Changing a nanobody at its interface with methionine aminopeptidase

On methionine aminopeptidase from Saccharolobus solfataricus, this nanobody covers a patch of strands and loops where charged side chains, hydrophobic groups and exposed backbone lie close together. Every structure and binding outcome described here is computed, and none is measured.

Target sequence: MTEDELNKLLLAGKIAAKARDEVSLDVKASAKVLDICEEVESIIIENKAFPSFPCNISINSEAAHYSPTINDEKRIPEGAVVKLDLGAHIDGFISDTAITISLDSRYQRLLDASKTALEAAITNFKAGLSIGEIGRVIEKVIRAQGYKPIRNLGGHLIRRYELHAGVFIPNVYERGLGVIQSDSVYAIEPFATDGGGEVVEGKSITIYSLKNPNIKGLSSRENELIDFIYTRFNYLPFSERWLKEFSTNVDELRNNIKNLVKKGALRGYPILIEIKKGVVSQFEHTVIVKGDSIIVSTKSL

Starting nanobody: QVQLVESGGGVVQPGRSLRLSCAASGFTFEYYDMGWYRQAPGKQRELVAGIIQHGGRTNYADSVKGRFTISRDNSKNTMYLQMNSLKPEDTAVYYCAAGRYHGMDLNWDYWGQGTQVTVSS

Backbone model:
Amino acid sequence: MTEDELNKLLLAGKIAAKARDEVSLDVKASAKVLDICEEVESIIIENKAFPSFPCNISINSEAAHYSPTINDEKRIPEGAVVKLDLGAHIDGFISDTAITISLDSRYQRLLDASKTALEAAITNFKAGLSIGEIGRVIEKVIRAQGYKPIRNLGGHLIRRYELHAGVFIPNVYERGLGVIQSDSVYAIEPFATDGGGEVVEGKSITIYSLKNPNIKGLSSRENELIDFIYTRFNYLPFSERWLKEFSTNVDELRNNIKNLVKKGALRGYPILIEIKKGVVSQFEHTVIVKGDSIIVSTKSL
Amino acid sequence: QVQLVESGGGVVQPGRSLRLSCAASGFTFEYYDMGWYRQAPGKQRELVAGIIQHGGRTNYADSVKGRFTISRDNSKNTMYLQMNSLKPEDTAVYYCAAGRYHGMDLNWDYWGQGTQVTVSS
Repeated sequence: MTEDELNKLLLAGKIAAKARDEVSLDVKASAKVLDICEEVESIIIENKAFPSFPCNISINSEAAHYSPTINDEKRIPEGAVVKLDLGAHIDGFISDTAITISLDSRYQRLLDASKTALEAAITNFKAGLSIGEIGRVIEKVIRAQGYKPIRNLGGHLIRRYELHAGVFIPNVYERGLGVIQSDSVYAIEPFATDGGGEVVEGKSITIYSLKNPNIKGLSSRENELIDFIYTRFNYLPFSERWLKEFSTNVDELRNNIKNLVKKGALRGYPILIEIKKGVVSQFEHTVIVKGDSIIVSTKSL
Repeated sequence: QVQLVESGGGVVQPGRSLRLSCAASGFTFEYYDMGWYRQAPGKQRELVAGIIQHGGRTNYADSVKGRFTISRDNSKNTMYLQMNSLKPEDTAVYYCAAGRYHGMDLNWDYWGQGTQVTVSS
């Protein structure tokens, strides 16, 4: 990891932390989810970075992976437990962070479970440690508060232009996951719930990424859309909201995206919902491992 | 050492049934979503069926809905695929896979070696 690469990771982290902390103050009953996520993304762009993925705003039993659509009218309910998940990148050097805000004080202990688990995980995070031991730390903290960790969702290795680079950071103890590597970047994201501790895919798909730009048999218009996506987002996730410059006809745009997913050129990311409809809390930081040191790039300024 | 070992493949006539098994070892089976994939000659590998950790929810490819049933027994670390009303189009190598969500991405961390299913007269 060069000094230049590290500086880009740190700056992307600062920008993501700024957006997270400023916009979280606007998470209130009746606020439009579209307004919240556009504000996040605007702060990132105004600070000379790009969103590394579409702003996620997930409510109550929605664990992850809802981003507002074009002209989305969805509003935050009274008493909601809201996960705001966002990230920034500079030249593909990524930050990824999340906060949970509860509009119902009865959920504060649930929030504390995932937040304290994240703090404990970071305190124990070091090169050479078994990755499964991070899961043990998270699991112990969450279960001690009387909640369940989500077992089939977790953190991940990050690489340049690769949000999910193939290494899993668990929320429960496991053997055989290898060790934390130096010169590496990880997202650590404990999920706590009062439900069953498992996520399933819902019907809504609002987030996509490029999967295979070389699919044959596409129309001229479809190939133009793939080129547009690759030029702007590379392999990073994107929202239909970021494609307005390509097409102003929303129905045509959605049909093109749907066809490209069906043909294997794009991948869609369904919303993840807690299996028993339990309320979910998530907190997340990006951690840089350099030598024997740990740097939390997304910590509050 | 992680292992996924498929069994139960074979040659059958159209309209008949087969039951595939996937025996798992070397990892905490109940923490993983499981899936069956298939790959016909000259084609890309495709998802056939998926099942969550405790079996309460399943999903199927449109081409097999109503004919195939996925199940799992966590006490035996085994996943199954009951394949009824088999068609020549079901001829493929069938693979089991185990995975979890790495952030937003369901990643299939472990794969078996495959078992051949051939449906012909």

Numbering is sequential along each chain, and residues belong to the nanobody unless marked as the target's. At the start, CDR1 lies against target R151 and E174, CDR2 sits by target E198 and V200, and CDR3 reaches from target N152 across to Y269. Each mutant is built on the running best and compared with it.

The first mutant combines E30S in CDR1 with N107F in CDR3 and gives a slight predicted gain. Neither glutamate nor serine at position 30 keeps hold of the target. N107 also has no lasting contact, whereas F107 rests against target G166. Glycine leaves its backbone accessible to a flat ring, which may explain the gain, although the two changes are not tested separately. Both are carried forward.

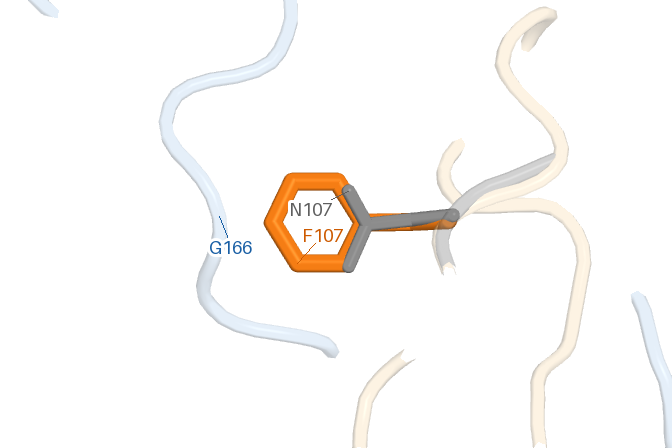
N107F beside target G166, with the old side chain in gray, the new one in orange and the target in blue. Dashes in these pictures mark polar contacts in a single prediction; the text follows the consensus of the predictions, so the two can differ.

H102L, in CDR3, is computed to be strongly unfavorable. The histidine fits against target G166, V167 and F168 while its backbone hydrogen-bonds to target H164. With leucine, the nanobody cannot be placed reliably, so there are no new contacts to inspect. A branched, nonpolar side chain may be a poor match for a site lined partly by polar backbone. H102 stays.

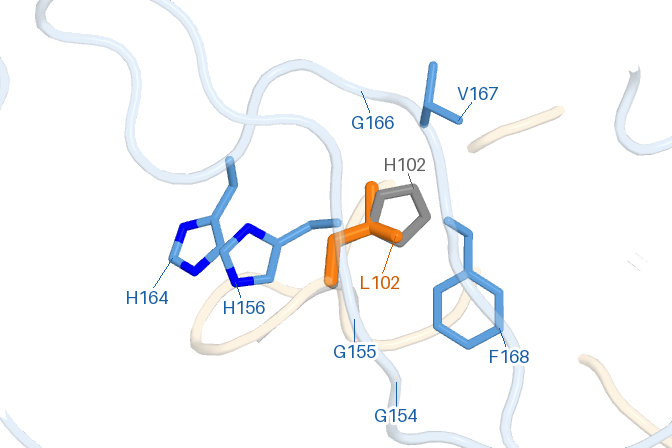
H102L among target residues including H164, G166, V167 and F168.

With Q53S in CDR2, predicted affinity is essentially unchanged. Glutamine hydrogen-bonds to target R151, touches target N152 and E198, and bonds to the latter through its backbone. Serine keeps both bonds and exchanges the packing for another hydrogen bond to target E198, while I52 picks up contact with target I275. The trade appears even, and the change is not kept.

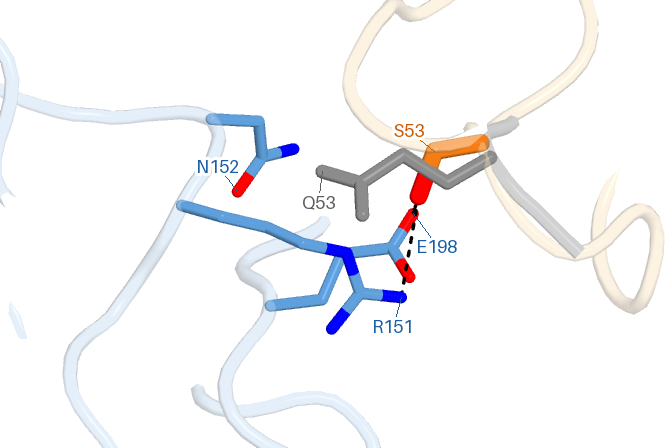
Q53S with target R151, N152 and E198.

Q53N, at the same position, brings a slight predicted loss. Asparagine, one carbon shorter than glutamine, hydrogen-bonds to target E198 but gives up the packing, the backbone bond and the bond to target R151. Elsewhere, Y110 gains a bond to the backbone of target G176, and M104 parts from target F53. The shorter amide may be less well placed, and the running best stands.

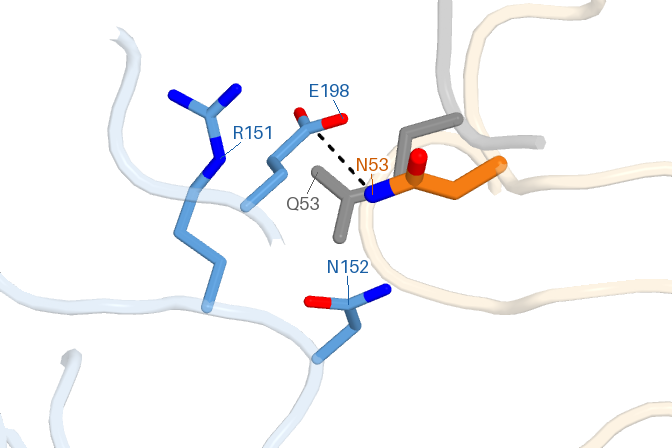
Q53N near target R151, N152 and E198.

The CDR3 mutant R100Q is expected to be a much weaker binder. Arginine lies along target N152 and F168 and forms a salt bridge with target E174. The mutant yields no trustworthy model of the complex, but glutamine is shorter and neutral, so the loss of reach and charge pairing is a likely cause. R100 is retained.

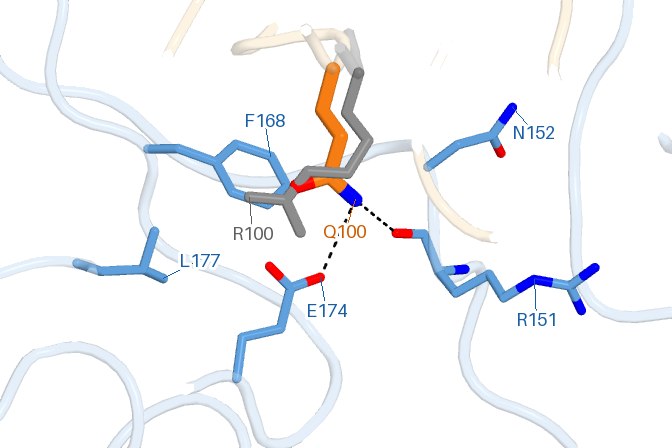
R100Q with target residues including N152, F168 and E174.

Q53G is favored by the calculation. Glycine gives up the glutamine's side-chain contacts with target R151, N152 and E198, yet keeps the backbone hydrogen bond to target E198, and neighboring H54 adds one of its own. Since serine makes no difference and asparagine is slightly worse, shortening alone does not seem to help. More plausibly, glycine's backbone freedom lets CDR2 settle against the glutamate. Q53G joins the running best.

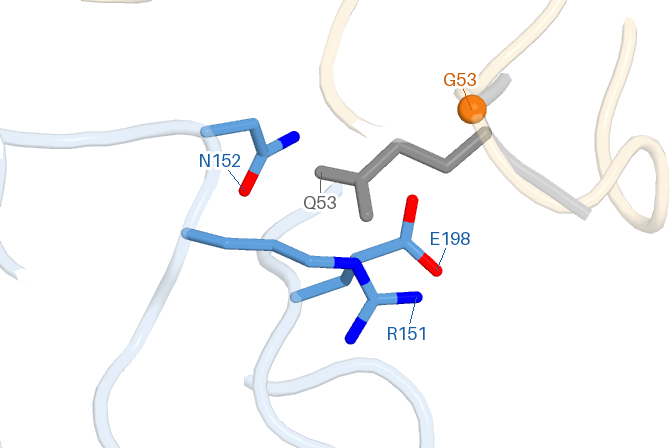
Q53G alongside target R151, N152 and E198.

G50L, also in CDR2, is computed to be neutral. Neither residue makes a persistent contact with the target. Around the interface, D33, H54 and G55 gain contacts with target N152, R151 and E198, respectively, while M104 loses its backbone bond to target H65 and D105 leaves target Y269. These shifts may cancel, and leucine is not adopted.

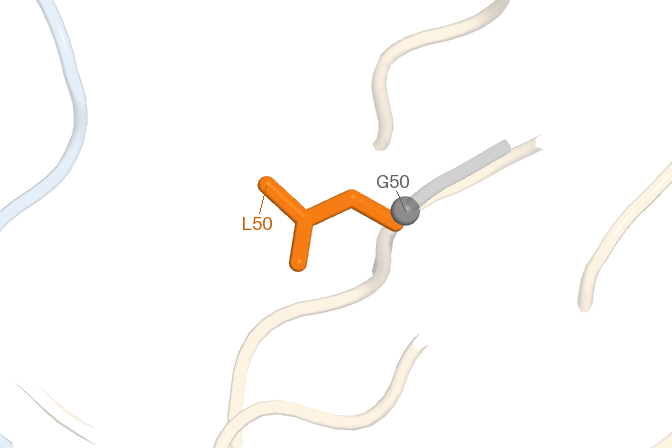
G50L, with no target residue near enough to be drawn.

Predicted affinity increases with G50K. Where glycine offers no contact, lysine forms a salt bridge with target E201. Leucine's bulk brings no benefit here, so the gain probably comes from a positive charge on a side chain long enough to reach the carboxylate. This mutant becomes the running best.

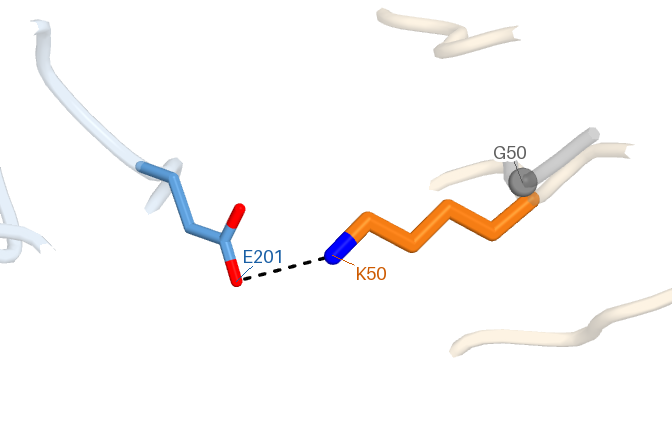
G50K and target E201.

Pairing I52G in CDR2 with D105H in CDR3 leaves predicted affinity about level. Isoleucine leans on target E198 and V200, whereas glycine only grazes the former. Histidine preserves the aspartate's packing against target H164 and Y269, but replaces its salt bridge to target R267 with simple contact. Among other shifts, R57 comes near the like-charged target K277. Both changes could be harmless, or one could offset the other. Neither is kept.

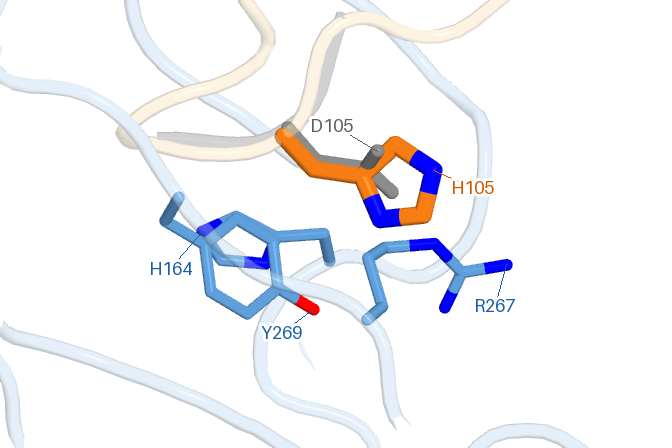
D105H with target H164, R267 and Y269.

Y31R in CDR1 together with F107D in CDR3 produces a large predicted loss. In the running best, Y31 spreads over target R151, V172 and E174, and F107 covers target G166. No dependable binding arrangement emerges for the mutant. Arginine may be repelled by target R151, and aspartate is a poor substitute for a nonpolar ring, but the loss cannot be assigned to either change alone. Both aromatic residues stay.

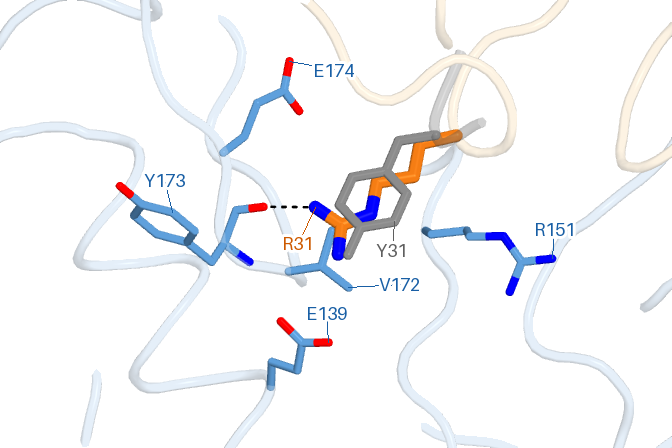
Y31R among target residues including R151, V172 and E174.

The double CDR2 mutant I52S and R57Y is expected to be a stronger binder. Serine only brushes target E198 and V200, where isoleucine sits snugly, and Y32 loses its packing against target E174. Tyrosine meets the same partners as arginine, target V200 and I275. An aromatic ring may suit these hydrophobic residues better than a charged group, though the contacts do not establish which change helps. Both pass into the running best.

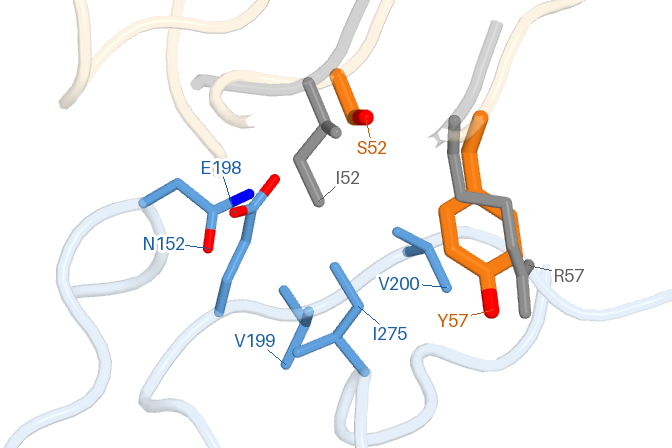
I52S and R57Y with target residues including E198, V200 and I275.

Y101F combined with G103L, both in CDR3, is heavily disfavored by the calculation. Before the changes, Y101 makes backbone-to-backbone hydrogen bonds with target N152 and G154, and G103 does so with target G154. The tyrosine also bonds to target E201. The mutant's placement is too uncertain to read. Phenylalanine removes a hydroxyl and leucine adds bulk where the chains run close, but this pair alone cannot separate those effects. It is set aside.

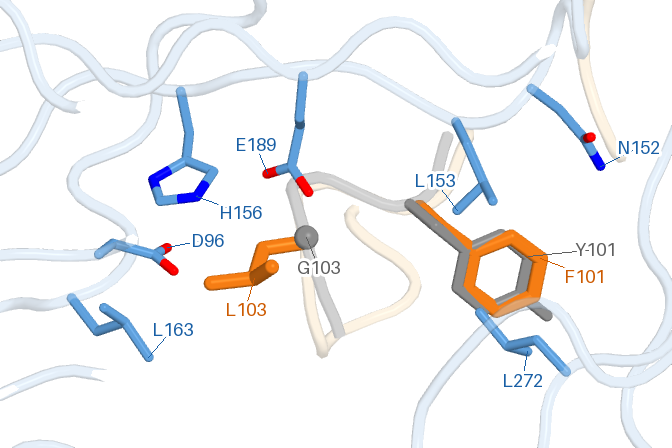
Y101F and G103L amid target residues including N152, L153, H156 and L272.

Predicted affinity decreases slightly with H102Q. Glutamine keeps the backbone bond to target H164 and the packing against target G166 and F168. It no longer packs against target V167, but hydrogen-bonds to the backbone there and at target G166. Other contacts shift in both directions, including H54 letting go of target E198. Glutamine fares far better than leucine did on an earlier running best, suggesting that polarity matters here and that histidine's flat ring adds a little more. H102 remains.

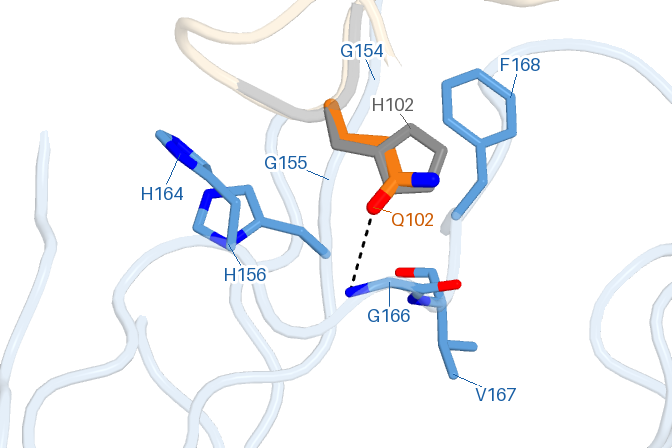
H102Q with target residues including H164, G166, V167 and F168.

Y101F on its own makes no appreciable difference to predicted affinity. The hydrogen bond to target E201 disappears, but the backbone bonds persist, and the ring still nestles among target N152, L153, V199, E201 and L272. Y57 meanwhile trades contact with target I275 for target E201. The hydroxyl thus looks dispensable, which points to G103L as the main cause of the earlier pair's loss, probably through crowding. Y101F is not carried forward.

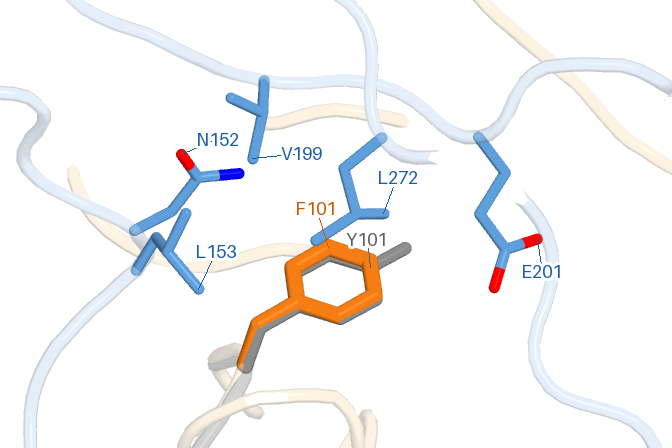
Y101F surrounded by target N152, L153, V199, E201 and L272.

The best design overall carries E30S, G50K, I52S, Q53G, R57Y and N107F. Its interface is modelled with confidence, and it is expected to be a much stronger binder than the starting nanobody.

Final nanobody: QVQLVESGGGVVQPGRSLRLSCAASGFTFSYYDMGWYRQAPGKQRELVAKISGHGGYTNYADSVKGRFTISRDNSKNTMYLQMNSLKPEDTAVYYCAAGRYHGMDLFWDYWGQGTQVTVSS

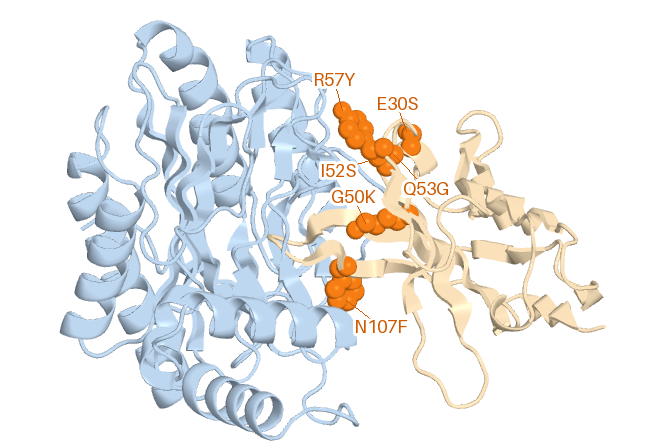
The final complex, with the target in pale blue, the nanobody in pale orange and side chains that differ from the start as orange spheres.

Against this target, the predictions favor an interface anchored by CDR3. It needs arginine at 100 to pair with target E174, an aromatic ring at 101, a polar residue at 102 (preferably histidine), and apparently glycine at 103, where the backbones meet. M104 is well embedded but untested. In CDR2, the predictions favor lysine at 50 to reach target E201 and glycine at 53 beside target E198. Aromatic residues at 31, 57 and 107 and serine at 52 also appear suitable, though that evidence comes only from paired changes. The changes to avoid are removing the charge at 100, placing an aliphatic side chain at 102, adding bulk at 103, and replacing the rings at 31 and 107 together with charged residues.